Client: The target is large ribosomal subunit protein bL21 from Neorickettsia: MLAVVEQGSKQYLVRKGQVISVEKISAEPGKEVEISCVKCVLDEEARPHFGVGTVKAKVLAQERGEKLVIFKKRRRKNSRRRNGHRQYVTILRVTDVTL

The starting nanobody, numbered sequentially along the chain, is: QVQLQESGGGLVQAGGSLRLSCAASGTISDFTLMGWYRQAPGKEREFVATIIIPRFTGYADSVKGRFTISRDNAKNTVYLQMNSLKPEDTAVYYCAVRDLAYPSPDDDDFYWGQGTQVTVSS

Modelled complex:
Amino acid sequence: MLAVVEQGSKQYLVRKGQVISVEKISAEPGKEVEISCVKCVLDEEARPHFGVGTVKAKVLAQERGEKLVIFKKRRRKNSRRRNGHRQYVTILRVTDVTL
Amino acid sequence: QVQLQESGGGLVQAGGSLRLSCAASGTISDFTLMGWYRQAPGKEREFVATIIIPRFTGYADSVKGRFTISRDNAKNTVYLQMNSLKPEDTAVYYCAVRDLAYPSPDDDDFYWGQGTQVTVSS
């Protein structure tokens, strides 16, 4: 059984046991969470279902993502300004996909 | 808003092949669900095949091994190659599209095409 879920501004095609990295969810590692936005569930016969279904996942870790460097377009002798911006991510393992 | 244009239906003898096409207007995303359904006279519309990026395809048991769904993202087009056609495959075939990347206003279903007739003579 598969699901398309949305967390933050991204979509993920997931099945039970899959690990995904998503925009931060406020939960401690070891907690089980329900993914609130389930766009579609594909049943065992590959039929799509909309507006239904439940996806649960276990929080494996809370991590800082790669440092996001925002460049200003300045080509004169002014130094390049670095605006470091780390985005937090939550590592999830999908534990259940049900209709 | 999506507009769908189906083509490729027709009359074919049993054992023959047809290829259906469905062109979708507008931009489609990597999470656009596309599929084919069919409806025979006096019967309910039934699932035939579905495709999602990146590589998921699924088929109804009655068409597995005979039908192949494929997609050309550059043309926003989904195809259904139908081989080894049987009289029981006779139906109106409908293209279905749903973009899962966009918020859907309280819509629990696909955008549907107008359908294309497939008739398989014995």
């Amino acid at each position: 059984m598969l699901a398309v879920v949305e967390q933050g501004s991204k979509q993920y095609l997931v099945r039970k046991g899959q690990v995904i990295s998503v925009e931060k969810i406020s939960a401690e590692p070891g907690k089980e969470v329900e993914i609130s936005c389930v766009k579609c569930v594909l049943d065992e016969e590959a039929r799509p279902h909309f507006g239904v279904g439940t996806v649960k996942a276990k929080v494996l870790a809370q991590e800082r993502g790669e440092k996001l460097v925002i460049f200003k377009k300045r080509r004169r002798k002014n130094s390049r300004r670095r605006n470091g911006h780390r985005q937090y991510v939550t590592i999830l393992r999908v534990t259940d996909v049900t209709l | 808003q999506v507009q769908l244009q189906e083509s490729g239906g027709g009359l074919v003898q049993a054992g023959g092949s047809l290829r259906l096409s469905c062109a979708a207007s507008g931009t489609i995303s990597d999470f656009t669900l596309m599929g084919w359904y069919r409806q025979a006279p006096g019967k309910e519309r039934e699932f035939v095949a579905t495709i999602i990026i990146p590589r998921f395809t699924g088929y109804a048991d009655s068409v597995k091994g005979r039908f192949t769904i494929s997609r050309d993202n550059a043309k926003n087009t989904v195809y259904l190659q139908m081989n080894s056609l049987k009289p029981e495959d006779t139906a109106v075939y409908y293209c279905a599209v749903r973009d899962l990347a966009y918020p859907s206003p309280d819509d629990d279903d696909f955008y549907w095409g107008q359908g294309t007739q497939v008739t398989v003579s014995s």

Consultant: All the structures and binding effects discussed here are computed predictions rather than measurements.

Client: What happens with arginine in place of the binder's Leu100? This CDR3 leucine rests on the target's Val4, Lys39, Cys40 and Phe50, with a backbone hydrogen bond to Lys39.

Consultant: The mutant ranks far worse than the start, with no reliable binding arrangement predicted. A positive charge probably suits neither this largely hydrophobic patch nor the neighboring lysine.

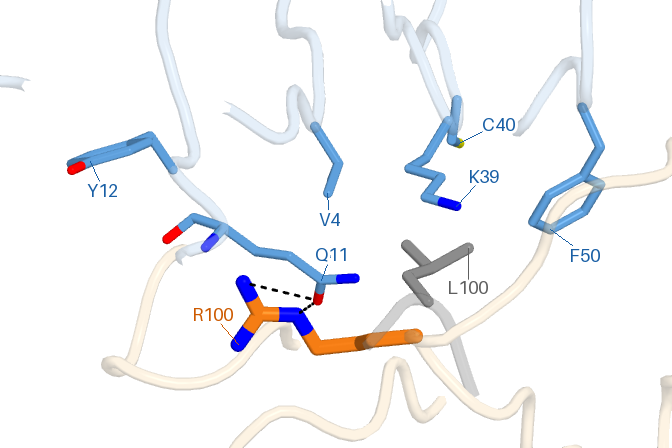
Arginine in place of Leu100 near target Val4, Lys39, Cys40 and Phe50, with the old side chain gray, the new orange and target residues blue. Each close-up shows one of several predicted models, with close polar atoms joined by dashes; some don't hold up in repeat predictions, and the text doesn't count them.

Client: Take tyrosine in place of Leu33, valine in place of Phe56, phenylalanine in place of Tyr59 and phenylalanine in place of Arg98. On the target, Leu33 contacts Pro48 and Phe50, Phe56 covers Leu2, Leu42 and Ala46, Tyr59 grazes Glu45 and Ala46, and Arg98 meets Phe50.

Consultant: That ranks far worse, and its placement is uncertain. Valine may be too short to replace the ring, though any of the four could be responsible.

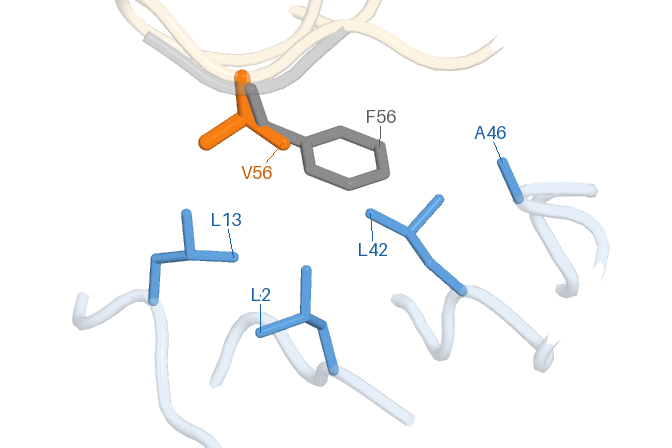
Valine in place of Phe56, overlaid on the earlier pose, with target Leu2, Leu42 and Ala46.

Client: What about tryptophan in place of Phe31, proline in place of Leu33, isoleucine in place of Pro54 and valine in place of Phe110? Phe31 lies against the target's Val4, Gln11, Tyr12 and Leu13. Leu33 and Phe110 share its Pro48 and Phe50, while Pro54 has no stable contact.

Consultant: This mutant ranks far worse and has no dependable pose. Reshaping three hydrophobic contacts at once probably spoils the fit.

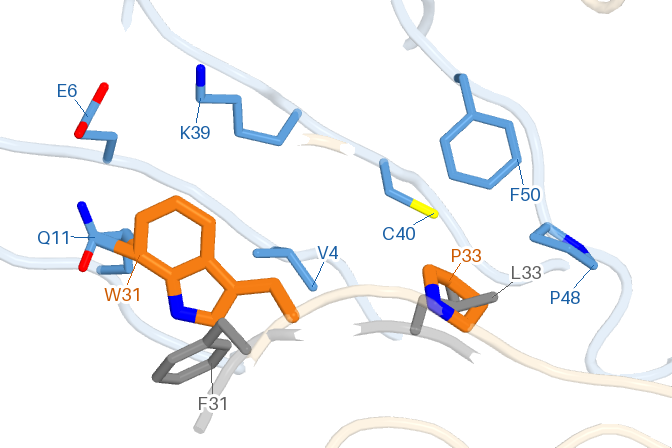
Tryptophan in place of Phe31 and proline in place of Leu33, with target Val4, Gln11, Pro48 and Phe50.

Client: And aspartate in place of Thr57, a CDR2 residue with no lasting target contact?

Consultant: It ranks better and becomes the running best. Asp57 only brushes the target's Glu44, Glu45 and Ala46, and such light contact beside two acidic residues doesn't explain the gain.

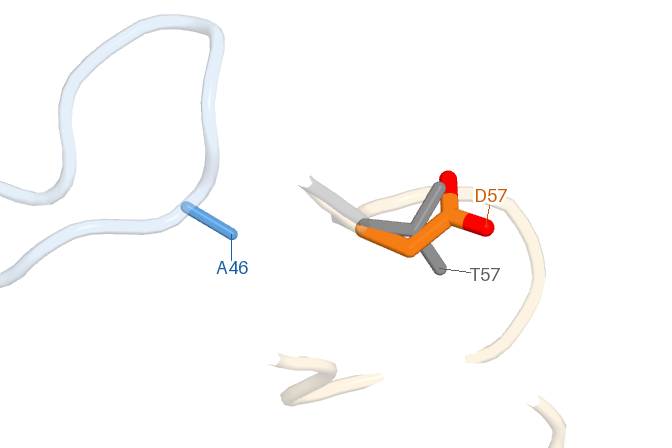
Aspartate in place of Thr57 near target Ala46, with the old binder overlaid on the new pose.

Client: Consider aspartate in place of Phe31, tyrosine in place of Thr50, histidine in place of Tyr59 and lysine in place of Arg98. Phe31 covers the target's Val4 and Gln11 through Leu13, Thr50 skims Glu45 through Arg47, Tyr59 grazes Glu45, and Arg98 meets Phe50.

Consultant: The combination ranks far worse than the running best, with no convincing complex. Trading the ring at 31 for a charge is one plausible cause.

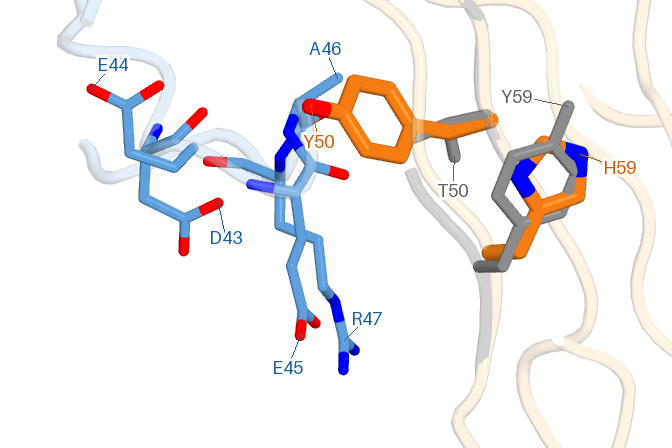
Tyrosine in place of Thr50 and histidine in place of Tyr59, overlaid on the earlier pose, with target Asp43 through Arg47.

Client: How about tyrosine in place of Phe56 and leucine in place of Tyr102? Phe56 sits on the target's Met1, Leu2, Leu42 and Ala46, and Tyr102 touches and hydrogen-bonds to its Gln11.

Consultant: The pair ranks better, and both mutations join the running best. Tyr56 keeps the ring's contacts and adds hydrogen bonds to the target backbone at Leu2, Leu42 and Asp43, while Leu102 just grazes Lys39. The binder's Leu33 also reaches Leu42, and its Tyr59 forms a backbone-to-backbone hydrogen bond with Glu45. The new hydroxyl is an appealing explanation, but neither mutation is tested alone.

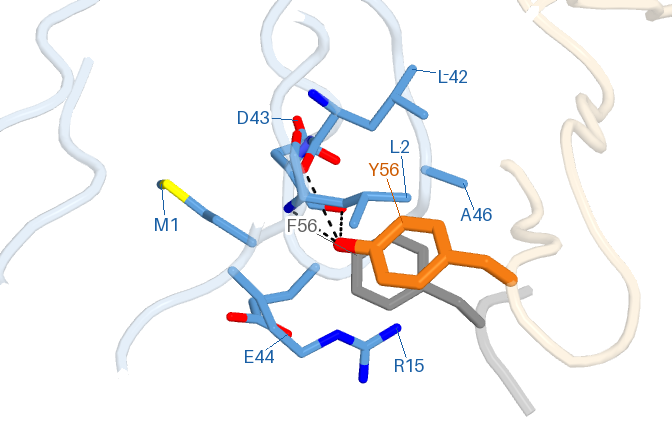
Tyrosine in place of Phe56, with target Met1, Leu2, Leu42, Asp43 and Ala46.

Client: What does tyrosine in place of Leu33 do alone? That CDR1 leucine now touches the target's Leu42, Pro48 and Phe50.

Consultant: It ranks far worse. Tyr33 keeps Pro48 and Phe50 but loses Leu42. Although the binder's Leu102 gains a backbone hydrogen bond to Lys39, its Thr50 loses a bond to the Ala46 backbone, and Tyr56 those to Leu2 and Leu42. The larger ring probably nudges CDR2 out of position.

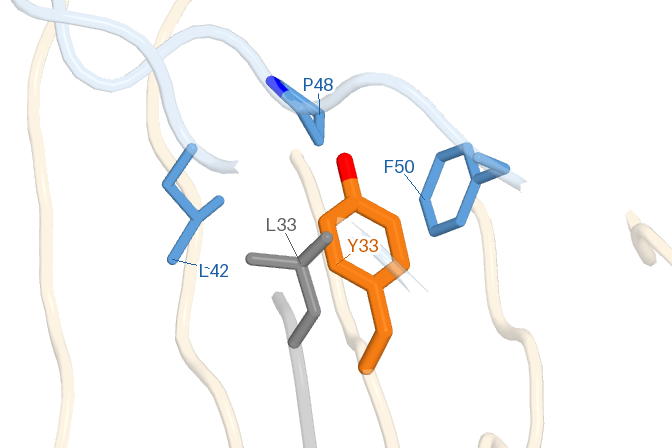
Tyrosine in place of Leu33, with target Leu42, Pro48 and Phe50.

Client: Suppose we have proline in place of Phe31, tryptophan in place of Tyr56, isoleucine in place of Leu100 and tryptophan in place of Phe110. On the target, Phe31 and Leu100 share Val4, Tyr56 bonds to the backbone around Leu42, and Phe110 covers Pro48 and Phe50.

Consultant: Then it ranks far worse, without a trustworthy pose. Four central contacts change shape, so the blame can't be assigned.

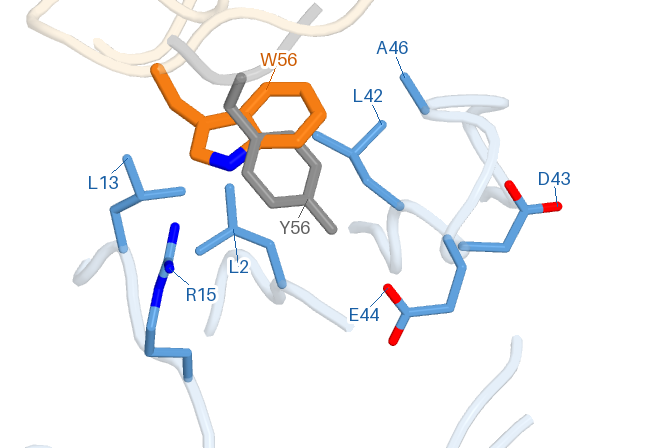
Tryptophan in place of Tyr56, with target Leu2, Leu42, Asp43 and Ala46.

Client: And glutamate in place of Leu33 with aspartate in place of Arg98? Leu33 lies on the target's Leu42, Pro48 and Phe50, and Arg98 sits near the like-charged Lys39.

Consultant: This ranks far worse, and no clear binding mode emerges. Burying acidic groups against a hydrophobic surface probably costs more than any attraction to Lys39 repays.

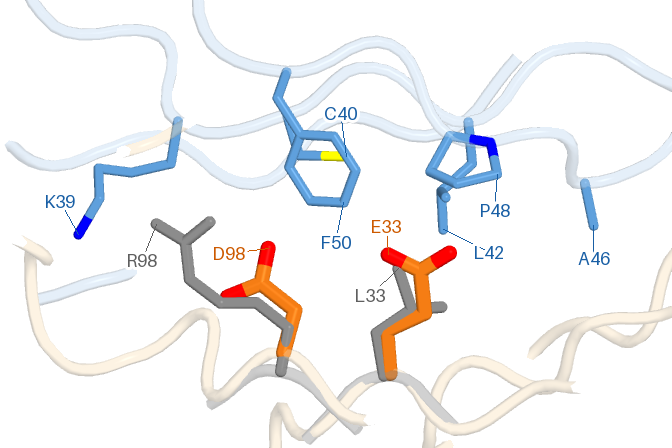
Glutamate in place of Leu33 and aspartate in place of Arg98, overlaid on the earlier pose, with target Lys39, Leu42, Pro48 and Phe50.

Client: Take tryptophan in place of Phe31, phenylalanine in place of Leu100, tyrosine in place of Leu102 and tyrosine in place of Phe110. Phe31 spans the target's Val4 and Gln11 through Leu13, Leu100 meets Val4, Cys40 and Phe50, Leu102 grazes Lys39, and Phe110 covers Pro48 and Phe50.

Consultant: The mutant ranks far worse. Trp31 loses Tyr12 and Leu13, Phe100 stays on its patch without the backbone bond to Lys39, Tyr102 makes no steady contact, and Tyr110 loses Pro48. The binder's Ala101 also leaves Gln11. The added bulk seems to prevent close seating.

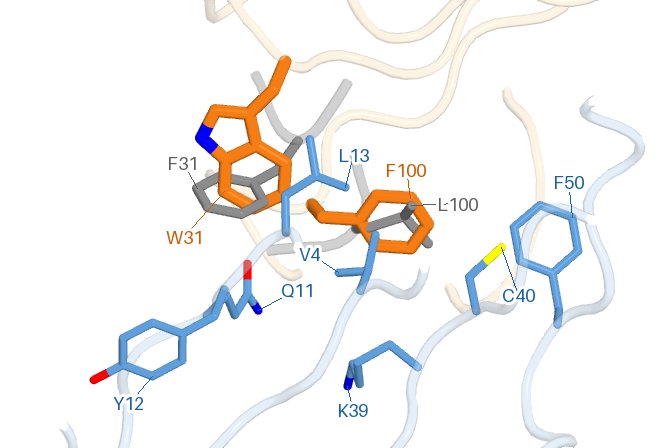
Phenylalanine in place of Leu100 and tryptophan in place of Phe31, with target Val4, Gln11, Lys39 and Phe50.

Client: What of tyrosine in place of Asp30 and tyrosine in place of Leu102? The old residues only skim the target's Leu13 and Lys39, respectively.

Consultant: Together they rank far worse. Neither tyrosine settles on the target, while the binder's Phe31 loses Leu13, Leu33 loses Leu42, and Thr50 loses its bond to Ala46. Changes at the rim can apparently disturb the center.

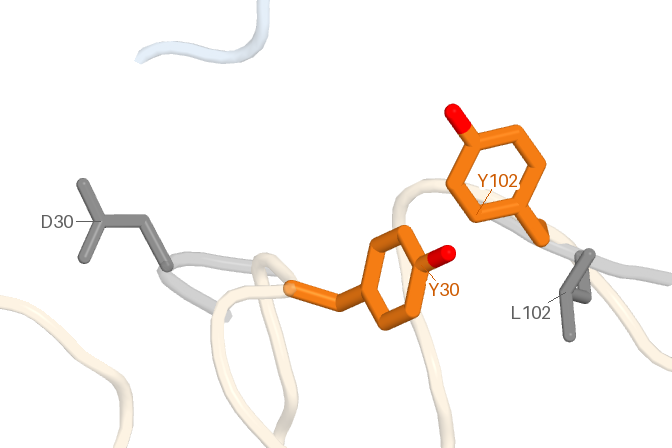
Tyrosine in place of Asp30 and tyrosine in place of Leu102, with the old binder overlaid on the new pose.

Client: Consider tyrosine in place of Ile52, methionine in place of Tyr56, isoleucine in place of Arg98 and tyrosine in place of Ala101. Ile52 and Tyr56 share the target's Leu42, Arg98 is near Lys39, and Ala101 touches Gln11.

Consultant: That ranks far worse, with the pose unresolved. Methionine can't supply the hydroxyl's hydrogen bonds, and the new rings may crowd the interface.

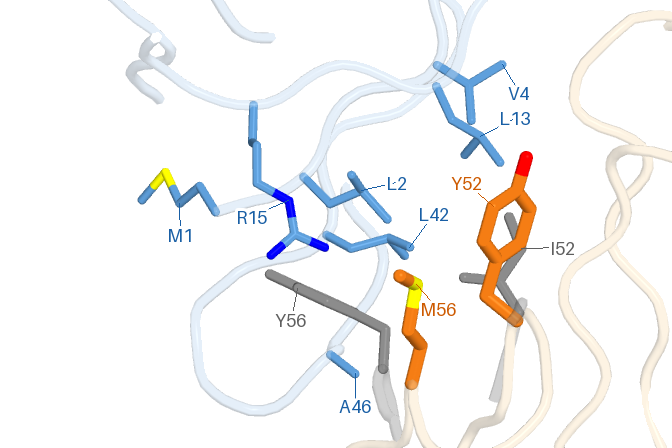
Methionine in place of Tyr56 and tyrosine in place of Ile52, overlaid on the earlier pose, with target Leu2, Leu13 and Leu42.

Client: And phenylalanine in place of Leu33 with arginine in place of Gly58? Leu33 contacts the target's Leu42, Pro48 and Phe50, while Gly58 brushes Glu45 and Ala46.

Consultant: The pair ranks far worse. The binder shifts, leaving Phe33 only grazing Ala46 and Arg58 resting on it. Its Leu100 gains Leu42, but Phe47 leaves the target's Arg47, and the hydrogen bonds to Ala46 and Leu2 disappear. A ring again seems too bulky at 33, though the arginine may contribute.

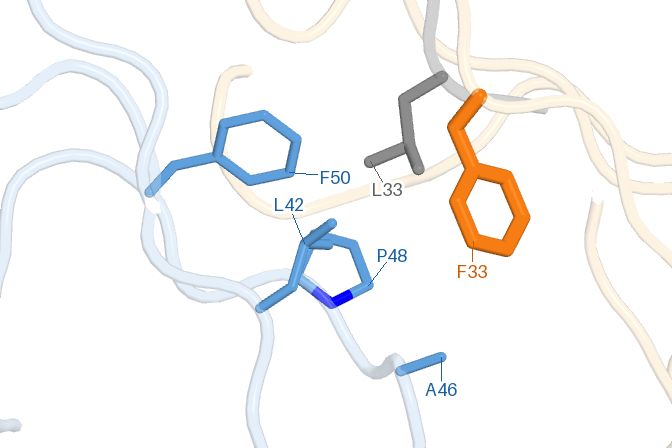
Phenylalanine in place of Leu33, with target Leu42, Ala46, Pro48 and Phe50.

Client: How does glutamate in place of Leu102 fare, given the leucine's light contact with the target's Lys39?

Consultant: It ranks about the same, so the leucine stays. Glu102 also just skims Lys39, probably too loosely for the opposite charges to matter.

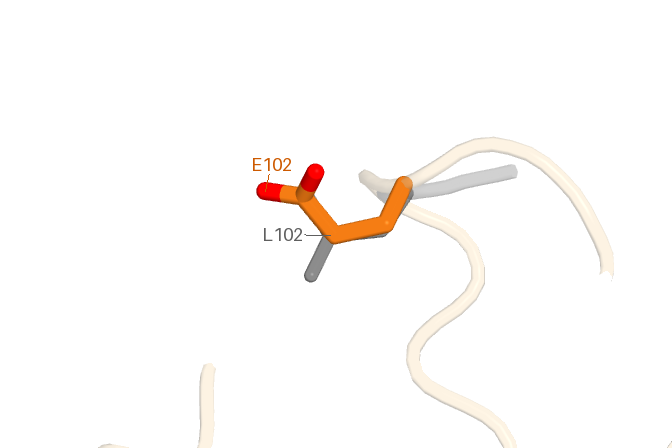
Glutamate in place of the binder's Leu102.

Client: What about valine in place of Phe31, valine in place of Thr50, leucine in place of Ile52 and proline in place of Arg98? On the target, Phe31 covers Val4 and Gln11 through Leu13, Thr50 bonds to Ala46 and touches Pro48, Ile52 meets Leu42, and Arg98 neighbors Lys39.

Consultant: This mutant ranks far worse and can't be placed reliably. Losing both a ring and a hydroxyl may matter, and proline could distort CDR3.

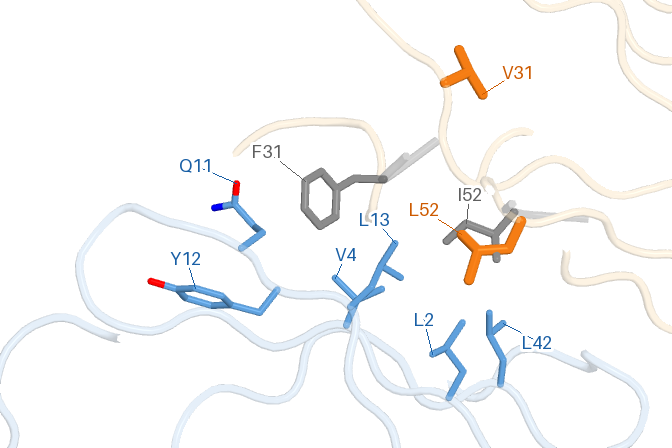
Leucine in place of Ile52 and valine in place of Phe31, overlaid on the earlier pose, with target Val4, Leu13 and Leu42.

Client: And tyrosine in place of Thr50 with tyrosine in place of Leu100? Thr50 bonds to the target's Ala46 backbone, and Leu100 fits against Val4, Cys40 and Phe50.

Consultant: They rank far worse, with no credible docking. Both sites may be too tight for rings.

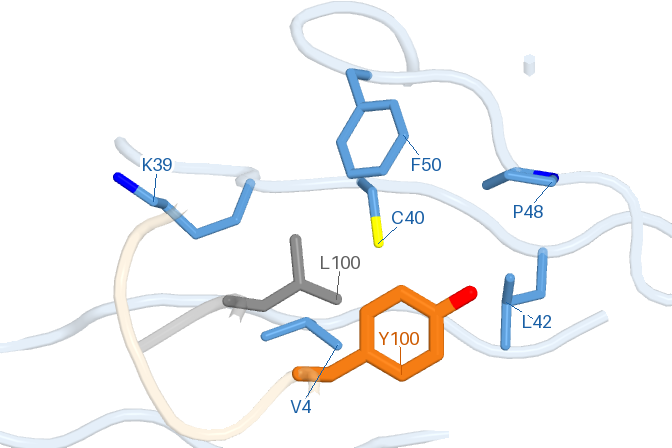
Tyrosine in place of Leu100, with target Val4, Lys39, Cys40 and Phe50.

Client: Take threonine in place of Asp30, proline in place of Thr50, asparagine in place of Tyr56 and valine in place of Tyr59. Asp30 grazes the target's Leu13, and the other three hydrogen-bond to its backbone, chiefly between Leu42 and Ala46.

Consultant: The result ranks far worse, its pose uncertain. Removing the hydroxyls at 50 and 56, plus the ring at 56, probably undermines that attachment.

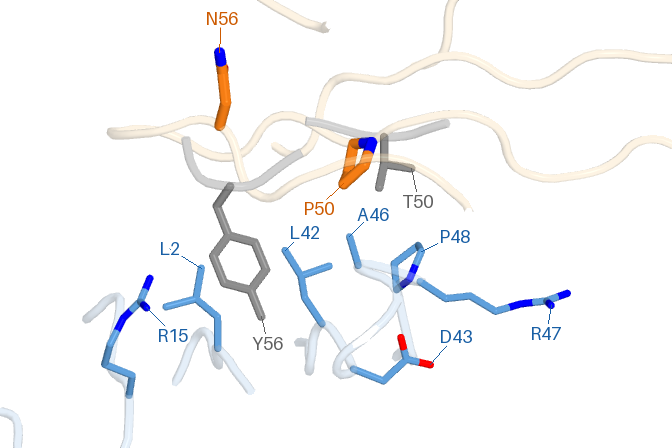
Asparagine in place of Tyr56 and proline in place of Thr50, with target Leu2, Leu42, Ala46 and Pro48.

Client: What does tryptophan in place of Arg98 do? The arginine's positive charge sits close to the target's Lys39.

Consultant: It ranks far worse. Trp98 reaches the target's Phe50, but the binder's Ala101 loses Gln11. The large ring may displace CDR3, outweighing any relief from charge repulsion.

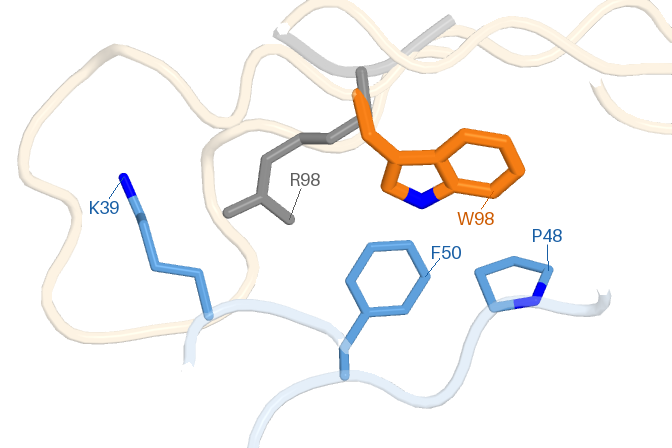
Tryptophan in place of Arg98, with target Lys39, Pro48 and Phe50.

Client: Consider asparagine in place of Ile53, methionine in place of Tyr59, isoleucine in place of Arg98 and asparagine in place of Asp106. Ile53 grazes the target's Leu13, Tyr59 bonds through its backbone to Glu45, Arg98 neighbors Lys39, and Asp106 has no stable contact.

Consultant: This ranks better, and all four mutations enter the running best. Ile98 rests on the target's Phe50, Asn106 brushes it, Met59 keeps the Glu45 bond, and Asn53 makes no steady contact. The binder's Ala101 and Leu102 gain backbone hydrogen bonds to Lys39 as Leu100 loses its own, and Pro105 settles against that lysine. Leu33 loses Phe50, and Tyr56 its Leu2 bond. A compact, uncharged residue at 98 plausibly lets CDR3 approach Lys39, but the credit belongs to the group, and Ile98 ranked far worse in other company.

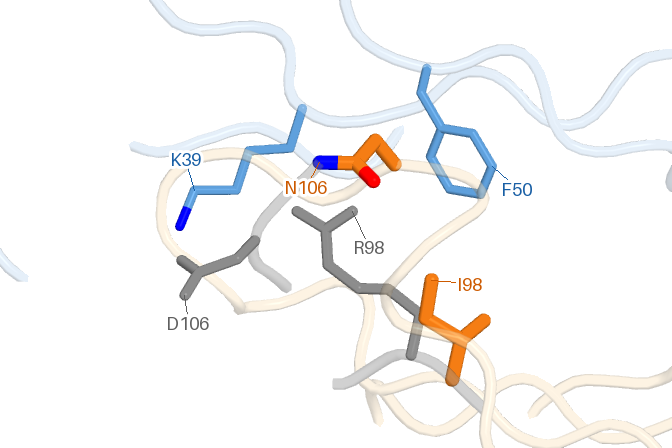
Isoleucine in place of Arg98 and asparagine in place of Asp106, with target Lys39 and Phe50.

Client: Which design is best overall?

Consultant: That one, carrying Asn53, Tyr56, Asp57, Met59, Ile98, Leu102 and Asn106. It ranks far better than the start, with a confidently predicted interface. Its sequence is: QVQLQESGGGLVQAGGSLRLSCAASGTISDFTLMGWYRQAPGKEREFVATIINPRYDGMADSVKGRFTISRDNAKNTVYLQMNSLKPEDTAVYYCAVIDLALPSPNDDDFYWGQGTQVTVSS

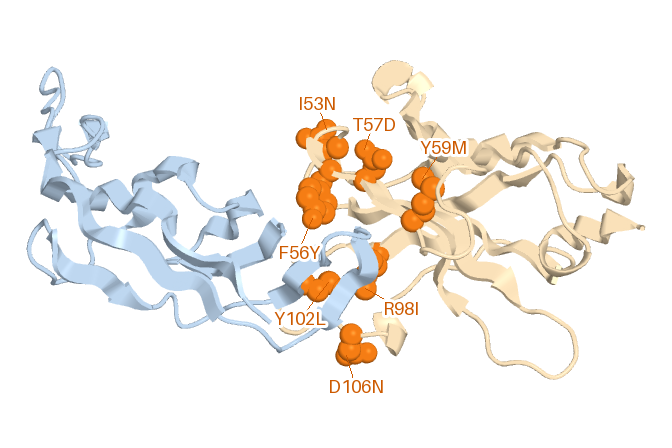
The final complex, with the target pale blue, the binder pale orange and side chains differing from the start as orange spheres.

Client: So what does this target want from a binder?

Consultant: The predictions favor closely fitted hydrophobic side chains on its strands: the binder's Phe31 on Val4 and Gln11 through Leu13, Leu33 on Leu42 and Pro48, Leu100 on Val4, Cys40 and Phe50, and Ile98 and Phe110 on Phe50. They also favor hydrogen bonds to the target's backbone, from hydroxyls at binder positions 50 and 56 to Ala46 and Asp43, and from the main chain at 59 to Glu45. The backbone at 101 and 102 bonds to Lys39. Asp57 is favored for unclear reasons, and 102 accepts leucine or glutamate.

The predictions disfavor rings at 33, tryptophan at 98 and arginine at 100. Less certainly, since those mutations come in groups, they argue against rings at 50 and 100, acidic groups on the hydrophobic surface, and replacing Phe31 or Tyr56.